Engineer: The target is an archaeal HTH marR-type domain-containing protein: MKKRESLVLDEKDDKAVQIFTDLGMPKNMAKTLLYLSQVPECKSVDIEQCANMRQPEVSNTINELRRRGWVKKRDLKKKSKGRPIHIYKPTTNLSEIIKTFEQEKLKEIECVKNDISELKNIIASR

The starting nanobody, numbered sequentially, is: QVQLVESGGGLVQAGGSLRLSCAASERLFGIRARGWFRQAPGKEREFVAAINLALDTTDYADSVKGRFTISRDNNKNTISLQMNSLKPEDTAVYYCAAGRRSLFIGLREYYNHWGQGTQVTVSS

The two are predicted to dock like this:
């Protein structure tokens, strides 16, 4: 299925970004992920425009997404002289990414439950 | 206020090793991540390595994988970064950090406590 390149996310995407943010994902990362899920691949400049980010911020965000295994990078060398063009592509669909994110979030919640249980034990031992 | 204090920085020849340590001034309750970041002159602070305390895992920047090892001691107030096979590109101020989130532990924005930094200089 072909998707149109978009520099601006729609209202459904904005709601998804807000939910991701409330769950602990940085806003710019959520925007980047939503954008990447709607295109087959993109360049750094597309992410800069979509998320209104400077190149160091794009690089930092992409490196975290790559570390998590959600985005891959390849370099496209030009025939003429110049820096390589960085091309980014999702490694899987958004549904699988949400499943992984959910599992990690539930683990974080379990840590909170364990902290509360420990506090109760400390107070009970008085 | 939690204070993080780095030690172990210095000058080393390329190919050498250093071990950085980071002590916390008090117990770190509610912390889900401990990590190291670094900043070279004129560059943004970048992720080096971290321990995800919720998943009980470690993670490393691509540039240091296989050369650096992050660890914590039994009391959990001190983390260390063993840096082997050092290169001039590793020259930077190294900061330790602690965060309350276990998600996205490579992002500096998720760390709530930072040390003052220790200089590591690798000469050729």
């Amino acid at each position: 299925m072909k998707k149109r390149e978009s520099l601006v996310l729609d209202e459904k995407d904005d709601k998804a970004v807000q939910i991701f943010t409330d769950l602990g994902m940085p806003k710019n990362m959520a925007k980047t992920l939503l954008y990447l899920s709607q295109v087959p691949e993109c360049k750094s400049v597309d992410i800069e425009q979509c998320a209104n980010m400077r190149q160091p911020e794009v690089s930092n965000t992409i490196n975290e997404l790559r570390r998590r295994g959600w985005v891959k990078k390849r370099d496209l060398k030009k025939k003429s002289k110049g820096r390589p063009i960085h091309i980014y592509k999702p490694t899987t669909n958004l549904s699988e990414i949400i499943k992984t994110f959910e599992q990690e979030k539930l683990k974080e919640i379990e840590c909170v439950k364990n902290d509360i249980s420990e506090l109760k034990n400390i107070i009970a031992s008085r | 206020q939690v204070q993080l204090v780095e030690s172990g920085g210095g000058l080393v020849q390329a190919g050498g090793s250093l071990r950085l340590s980071c002590a916390a001034s008090e117990r770190l309750f509610g912390i889900r991540a401990r990590g190291w970041f670094r900043q070279a002159p004129g560059k943004e602070r970048e992720f080096v390595a971290a321990i995800n305390l919720a998943l009980d895992t470690t993670d490393y920047a691509d540039s240091v994988k296989g050369r650096f090892t992050i660890s914590r001691d039994n009391n959990k107030n001190t983390i260390s970064l063993q840096m082997n096979s050092l290169k001039p590109e590793d020259t930077a101020v190294y900061y330790c950090a602690a965060g309350r989130r276990s998600l996205f532990i490579g992002l500096r924005e998720y760390y709530n406590h930072w040390g003052q930094g220790t200089q590591v200089t690798v000469s050729s």

Analyst: All structures and binding effects here are computed and would need experimental confirmation.

Engineer: In CDR3, F104 nestles against the target's M25, P26, M29, E64, R68, W70 and F101, while G106's backbone hydrogen-bonds to target E64. Would F104E/G106L be an upgrade for binding?

Analyst: No, a large predicted downgrade, with no reliable pose. Burying a charge in that largely hydrophobic pocket is probably costly, and leucine may crowd the backbone, but this design cannot separate the two.

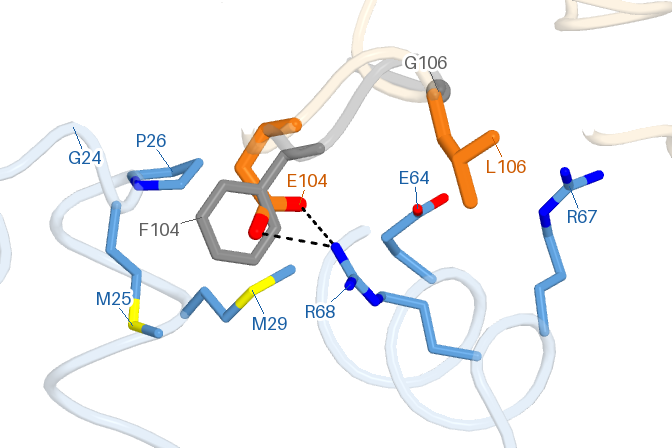
F104E/G106L near target M25, P26, M29 and E64, with old side chains gray, new ones orange and target residues blue. Only one of the repeated predictions is pictured each time, with dashes for its possible hydrogen bonds; the text follows the consensus of the predictions, so the two can differ.

Engineer: Also in CDR3, S102 grazes target E108, and Y110 rests on target G24 and P26, hydrogen-bonding to G24's backbone. Does binding rise after S102N/Y110F?

Analyst: No, predicted binding falls, and the pose becomes uncertain. Phenylalanine lacks the bonding hydroxyl and asparagine is bulkier than serine, so either could contribute.

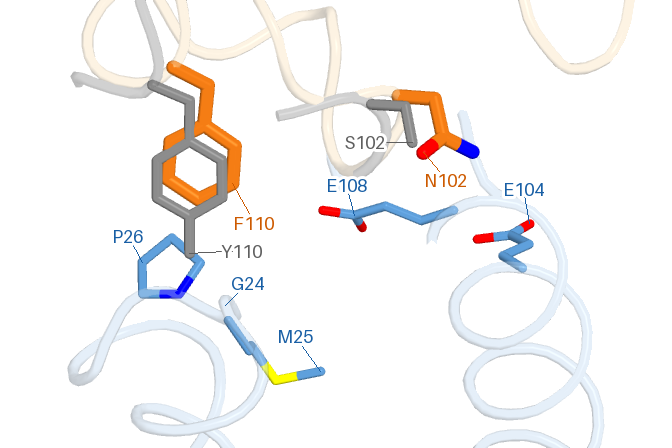
S102N/Y110F near target G24, P26 and E108.

Engineer: G30 in CDR1 only brushes target D115. What does G30A do to binding?

Analyst: Neutral, by prediction. Alanine brushes D115 too, although binder L103 loses contact with target F101. A methyl seems tolerable here, and the template stays.

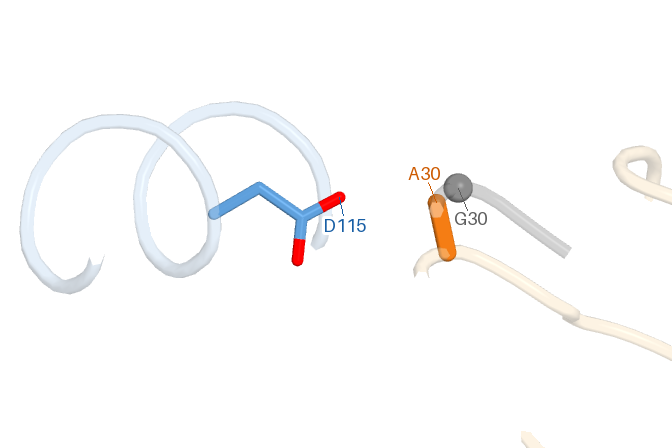
G30A near target D115.

Engineer: Suppose Y110N replaces the ring lying on target G24 and P26. An upgrade?

Analyst: No, more of a predicted wash, so the template stands. Asparagine merely skims P26, suggesting that tyrosine's packing and hydrogen bond bring little net benefit.

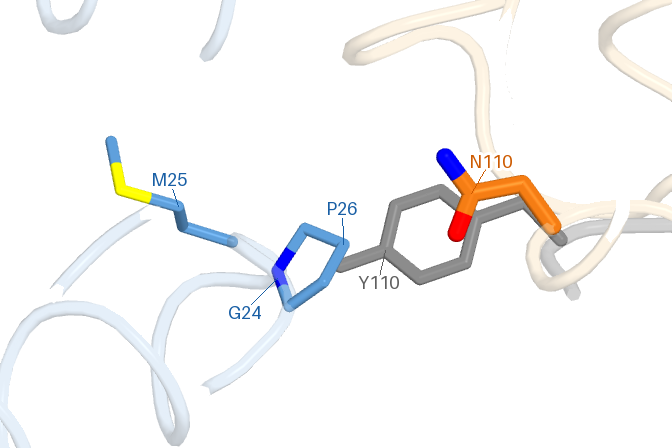
Y110N near target G24 and P26.

Engineer: Does binding rise with S102N alone, at that light contact with target E108?

Analyst: No, it is predicted to fall, without a dependable pose. This mutation could account for the earlier pair's decline by itself. Even a lightly touching serine may matter.

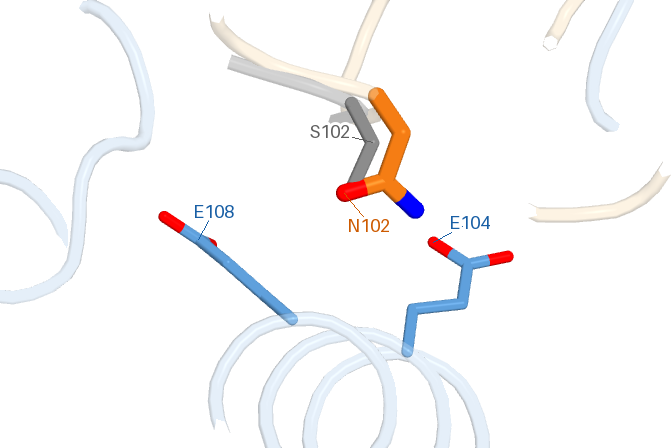
S102N near target E104 and E108.

Engineer: What's the effect of G106W, where the backbone bonds to target E64?

Analyst: Negative in the prediction, with no convincing placement. The loop may need glycine's small size or flexibility to approach E64.

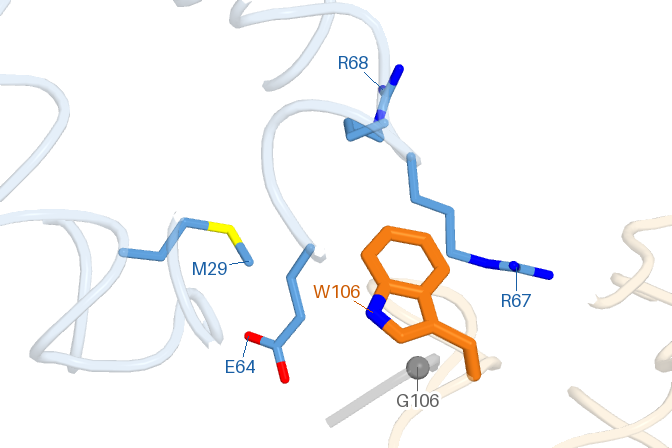
G106W near target M29, E64, R67 and R68.

Engineer: R32 in CDR1 lies against target C111 and forms a salt bridge with D115. I105 in CDR3 grazes target E64. Is R32K/I105V an upgrade?

Analyst: No, a predicted downgrade, leaving the pose unresolved. Lysine keeps the charge but lacks arginine's broad bonding group; valine's shorter side chain could also be responsible.

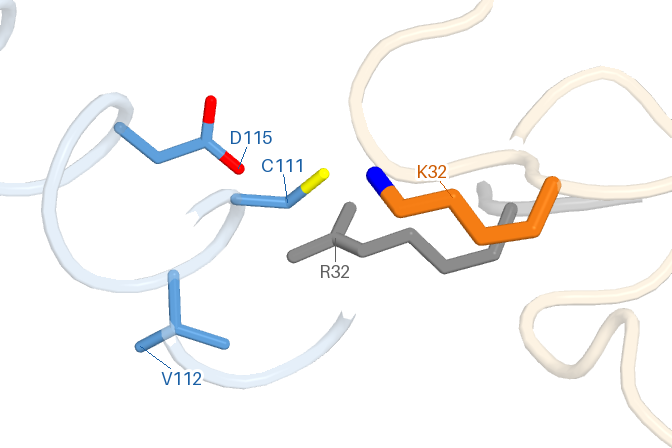
R32K near target C111, V112 and D115.

Engineer: Does binding rise when S102A trims the serine beside target E108?

Analyst: No, computed binding falls, and no trustworthy pose emerges. With smaller and larger replacements both unfavorable, serine's particular hydroxyl placement probably matters.

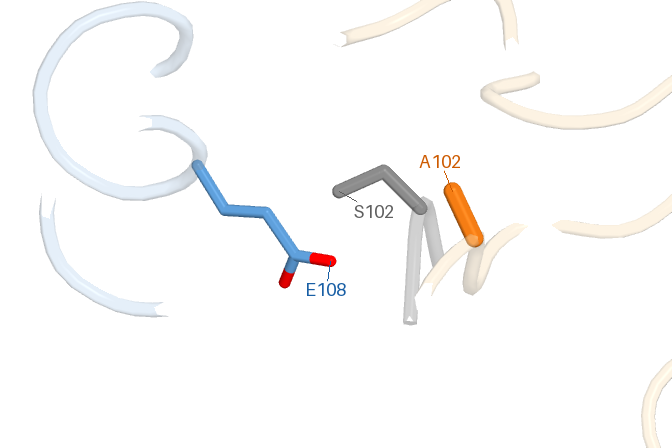
S102A near target E108.

Engineer: And the effect of G30D, on the glycine skimming target D115?

Analyst: Negative, as modelled, with an uncertain pose. Since alanine is tolerated, repulsion between the two aspartates is a plausible cause.

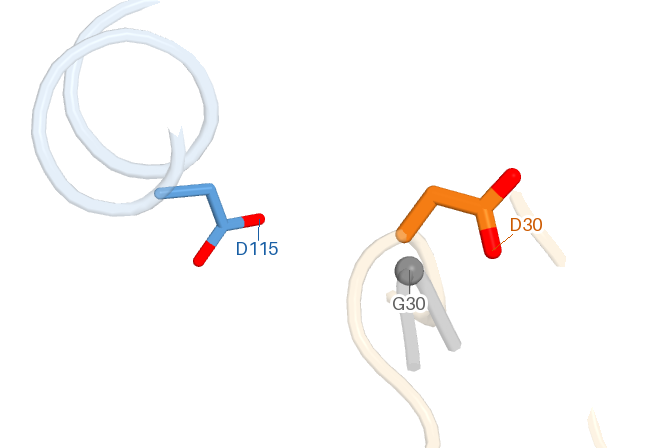
G30D near target D115.

Engineer: Would F104N, replacing the ring in the target pocket around M29 and W70, be an upgrade?

Analyst: No, a predicted downgrade, again lacking a reliable pose. Even an uncharged polar replacement fares poorly, suggesting the pocket needs hydrophobic bulk.

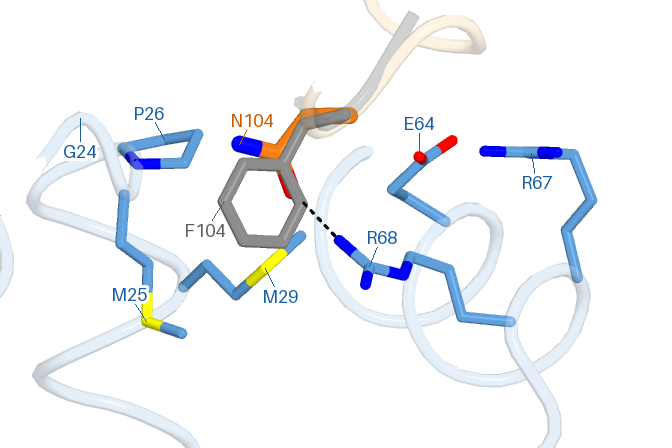
F104N near target M25, P26, M29 and R68.

Engineer: Does binding rise after Y110S removes the tyrosine bonded to target G24?

Analyst: Yes, predicted binding rises, and this becomes the template. Serine makes no lasting target contact, but binder R101 now settles against G24. Perhaps it gains room, though the contacts don't fully explain why asparagine gives no such benefit.

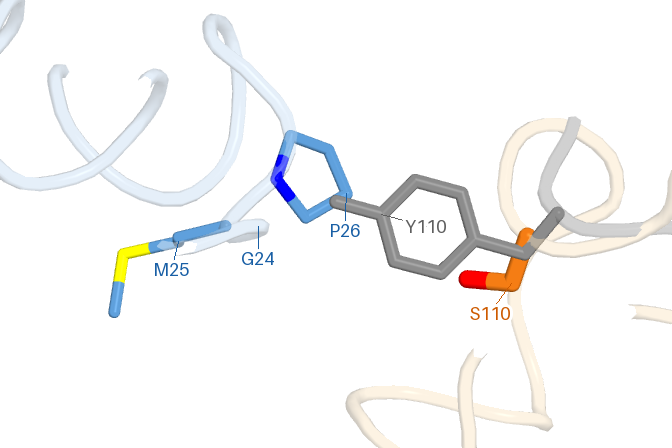
Y110S near target G24, M25 and P26.

Engineer: In this template's CDR3, R101 touches target G24, and L103 sits against target F101 and E104. What's the effect of R101H/L103M?

Analyst: Positive by prediction, so both mutations carry forward. The new side chains keep those partners. Binder S102 now packs against target E108 and bonds to it through its backbone, while binder I105's backbone bonds to target E64. Binder D62 loses its salt bridge to target R66, and binder F104 its contact with target F101. The loop seems better seated overall, but neither mutation can be credited alone.

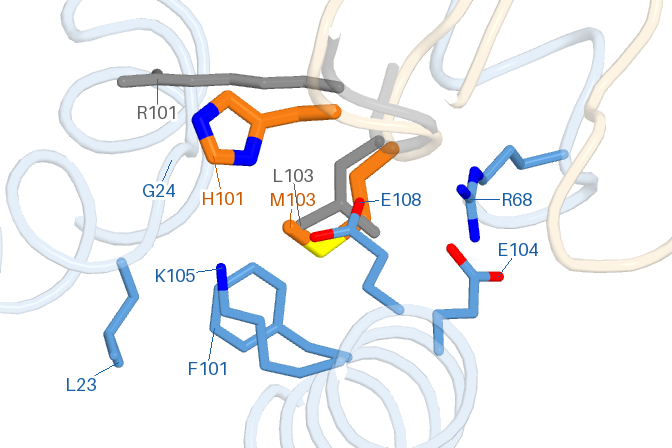
R101H/L103M near target G24, F101, E104 and E108.

Engineer: A54 in CDR2 rests against target K107. Is A54V an upgrade?

Analyst: Yes, a predicted upgrade, and the new template. Valine keeps K107 and also reaches target E108 and C111. Its branches probably fill space along the helix, where even charged residues offer nonpolar stems to pack against.

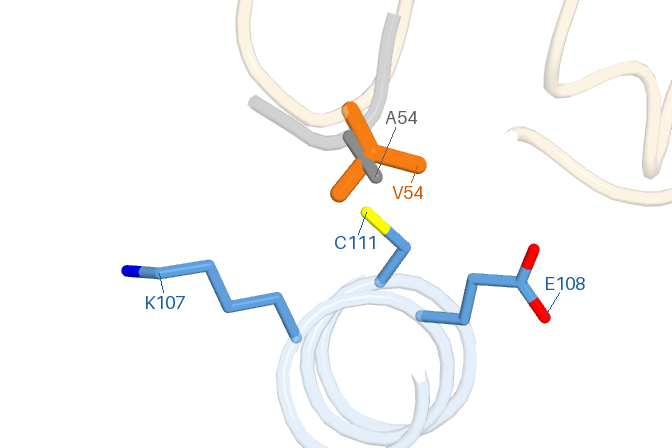
A54V near target K107, E108 and C111.

Engineer: S102 now packs against target E108, with both backbone and side-chain hydrogen bonds. Does binding rise after S102T?

Analyst: No, it falls in the model. Threonine preserves those interactions, but binder F104 loses target P26 and R68. The extra methyl may shift the loop, so a hydroxyl alone seems insufficient.

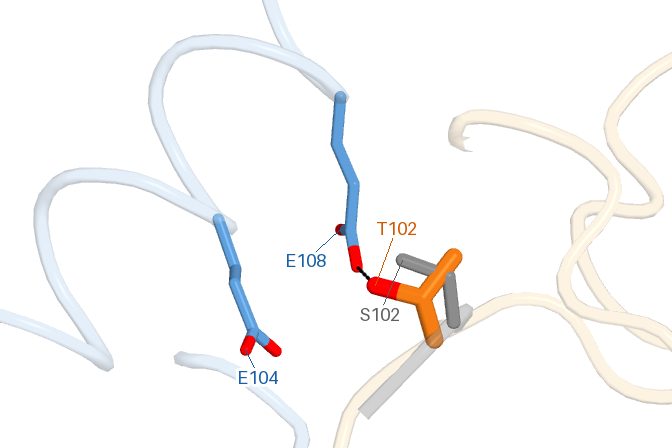
S102T near target E104 and E108.

Engineer: What's the effect of R32S, given arginine's contact with target C111 and salt bridge to D115?

Analyst: Negative, the prediction says. Serine loses both and only grazes target E108, while binder F104 loses target P26. Arginine's reach and charge likely secure this edge.

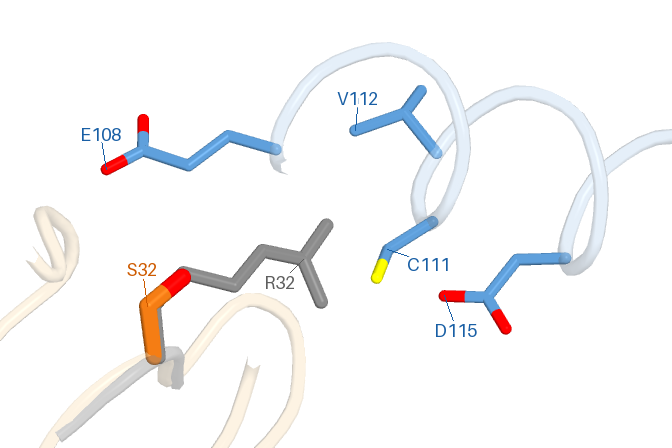
R32S near target E108, C111 and D115.

Engineer: L107 in CDR3 lies against target P26, M29, N60 and E64. Would L107H be an upgrade?

Analyst: No, a large predicted downgrade. Yet histidine keeps those neighbors and hydrogen-bonds to target N60 and T61, and binder G106 gains a backbone bond to target R67. Framework E44 loses its salt bridge with target R54. Burying a polar ring beside P26 and M29 may cost more than the new bonds repay.

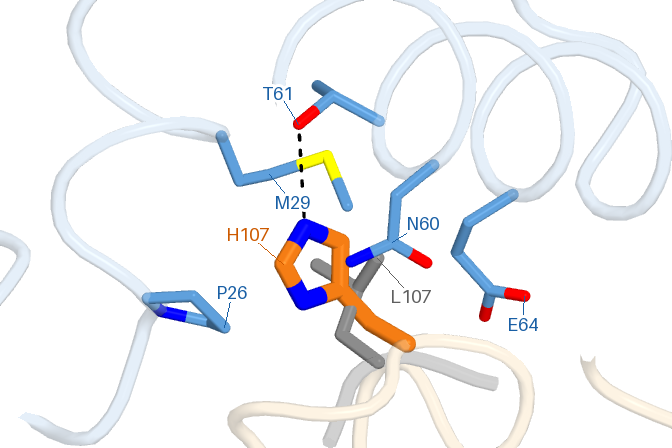
L107H near target P26, M29, N60 and T61.

Engineer: H101 touches target G24 and now hydrogen-bonds to K105 and E108, while M103 packs against target F101, E104 and K105. Does binding rise after H101R/M103S?

Analyst: No, predicted binding falls sharply. Arginine retains only G24, serine makes just glancing contacts, and binder I105 loses its backbone bond to target E64. Lost bonding and lost packing probably both matter, though their shares are unknown.

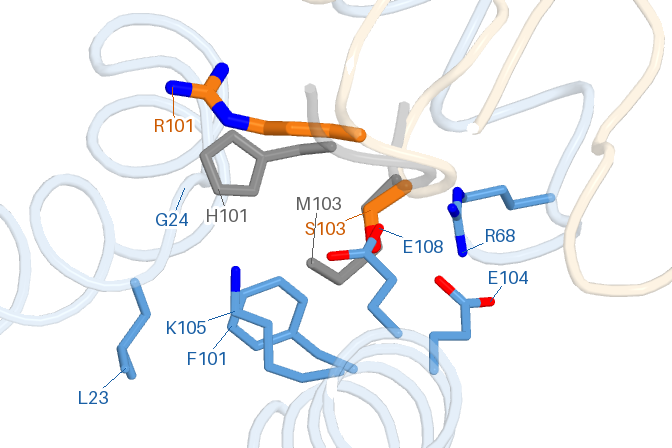
H101R/M103S near target G24, F101, K105 and E108.

Engineer: Which design is best overall?

Analyst: The one carrying A54V/R101H/L103M/Y110S. It is predicted to bind far better than the start, with moderate confidence in its interface: QVQLVESGGGLVQAGGSLRLSCAASERLFGIRARGWFRQAPGKEREFVAAINLVLDTTDYADSVKGRFTISRDNNKNTISLQMNSLKPEDTAVYYCAAGRHSMFIGLRESYNHWGQGTQVTVSS

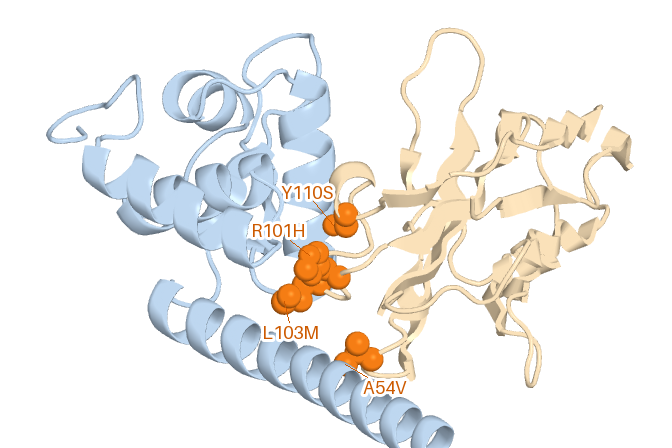
The final complex, with the target pale blue, the binder pale orange and side chains differing from the start as orange spheres.

Engineer: What does this target want from a binder?

Analyst: The predictions favor a hydrophobic CDR3 center: F104 in the pocket around target M25, M29 and W70, with L107 beside target P26. They favor keeping G106, whose backbone joins I105's in bonding to target E64.

Along the target helix spanning F101 to D115, they favor the binder's H101/M103 pairing, serine specifically at 102, a compact hydrophobic valine at 54, and arginine at 32 to reach D115. At binder position 110, small serine is preferred even without a steady contact. Framework E44 and CDR2's D59 add salt bridges to target R54 and R67, though neither is tested by mutation.

They disfavor polar replacements at binder positions 104 and 107, bulk at 106, and an acid at 30 beside target D115. Additional hydrogen bonds alone do not ensure better predicted binding.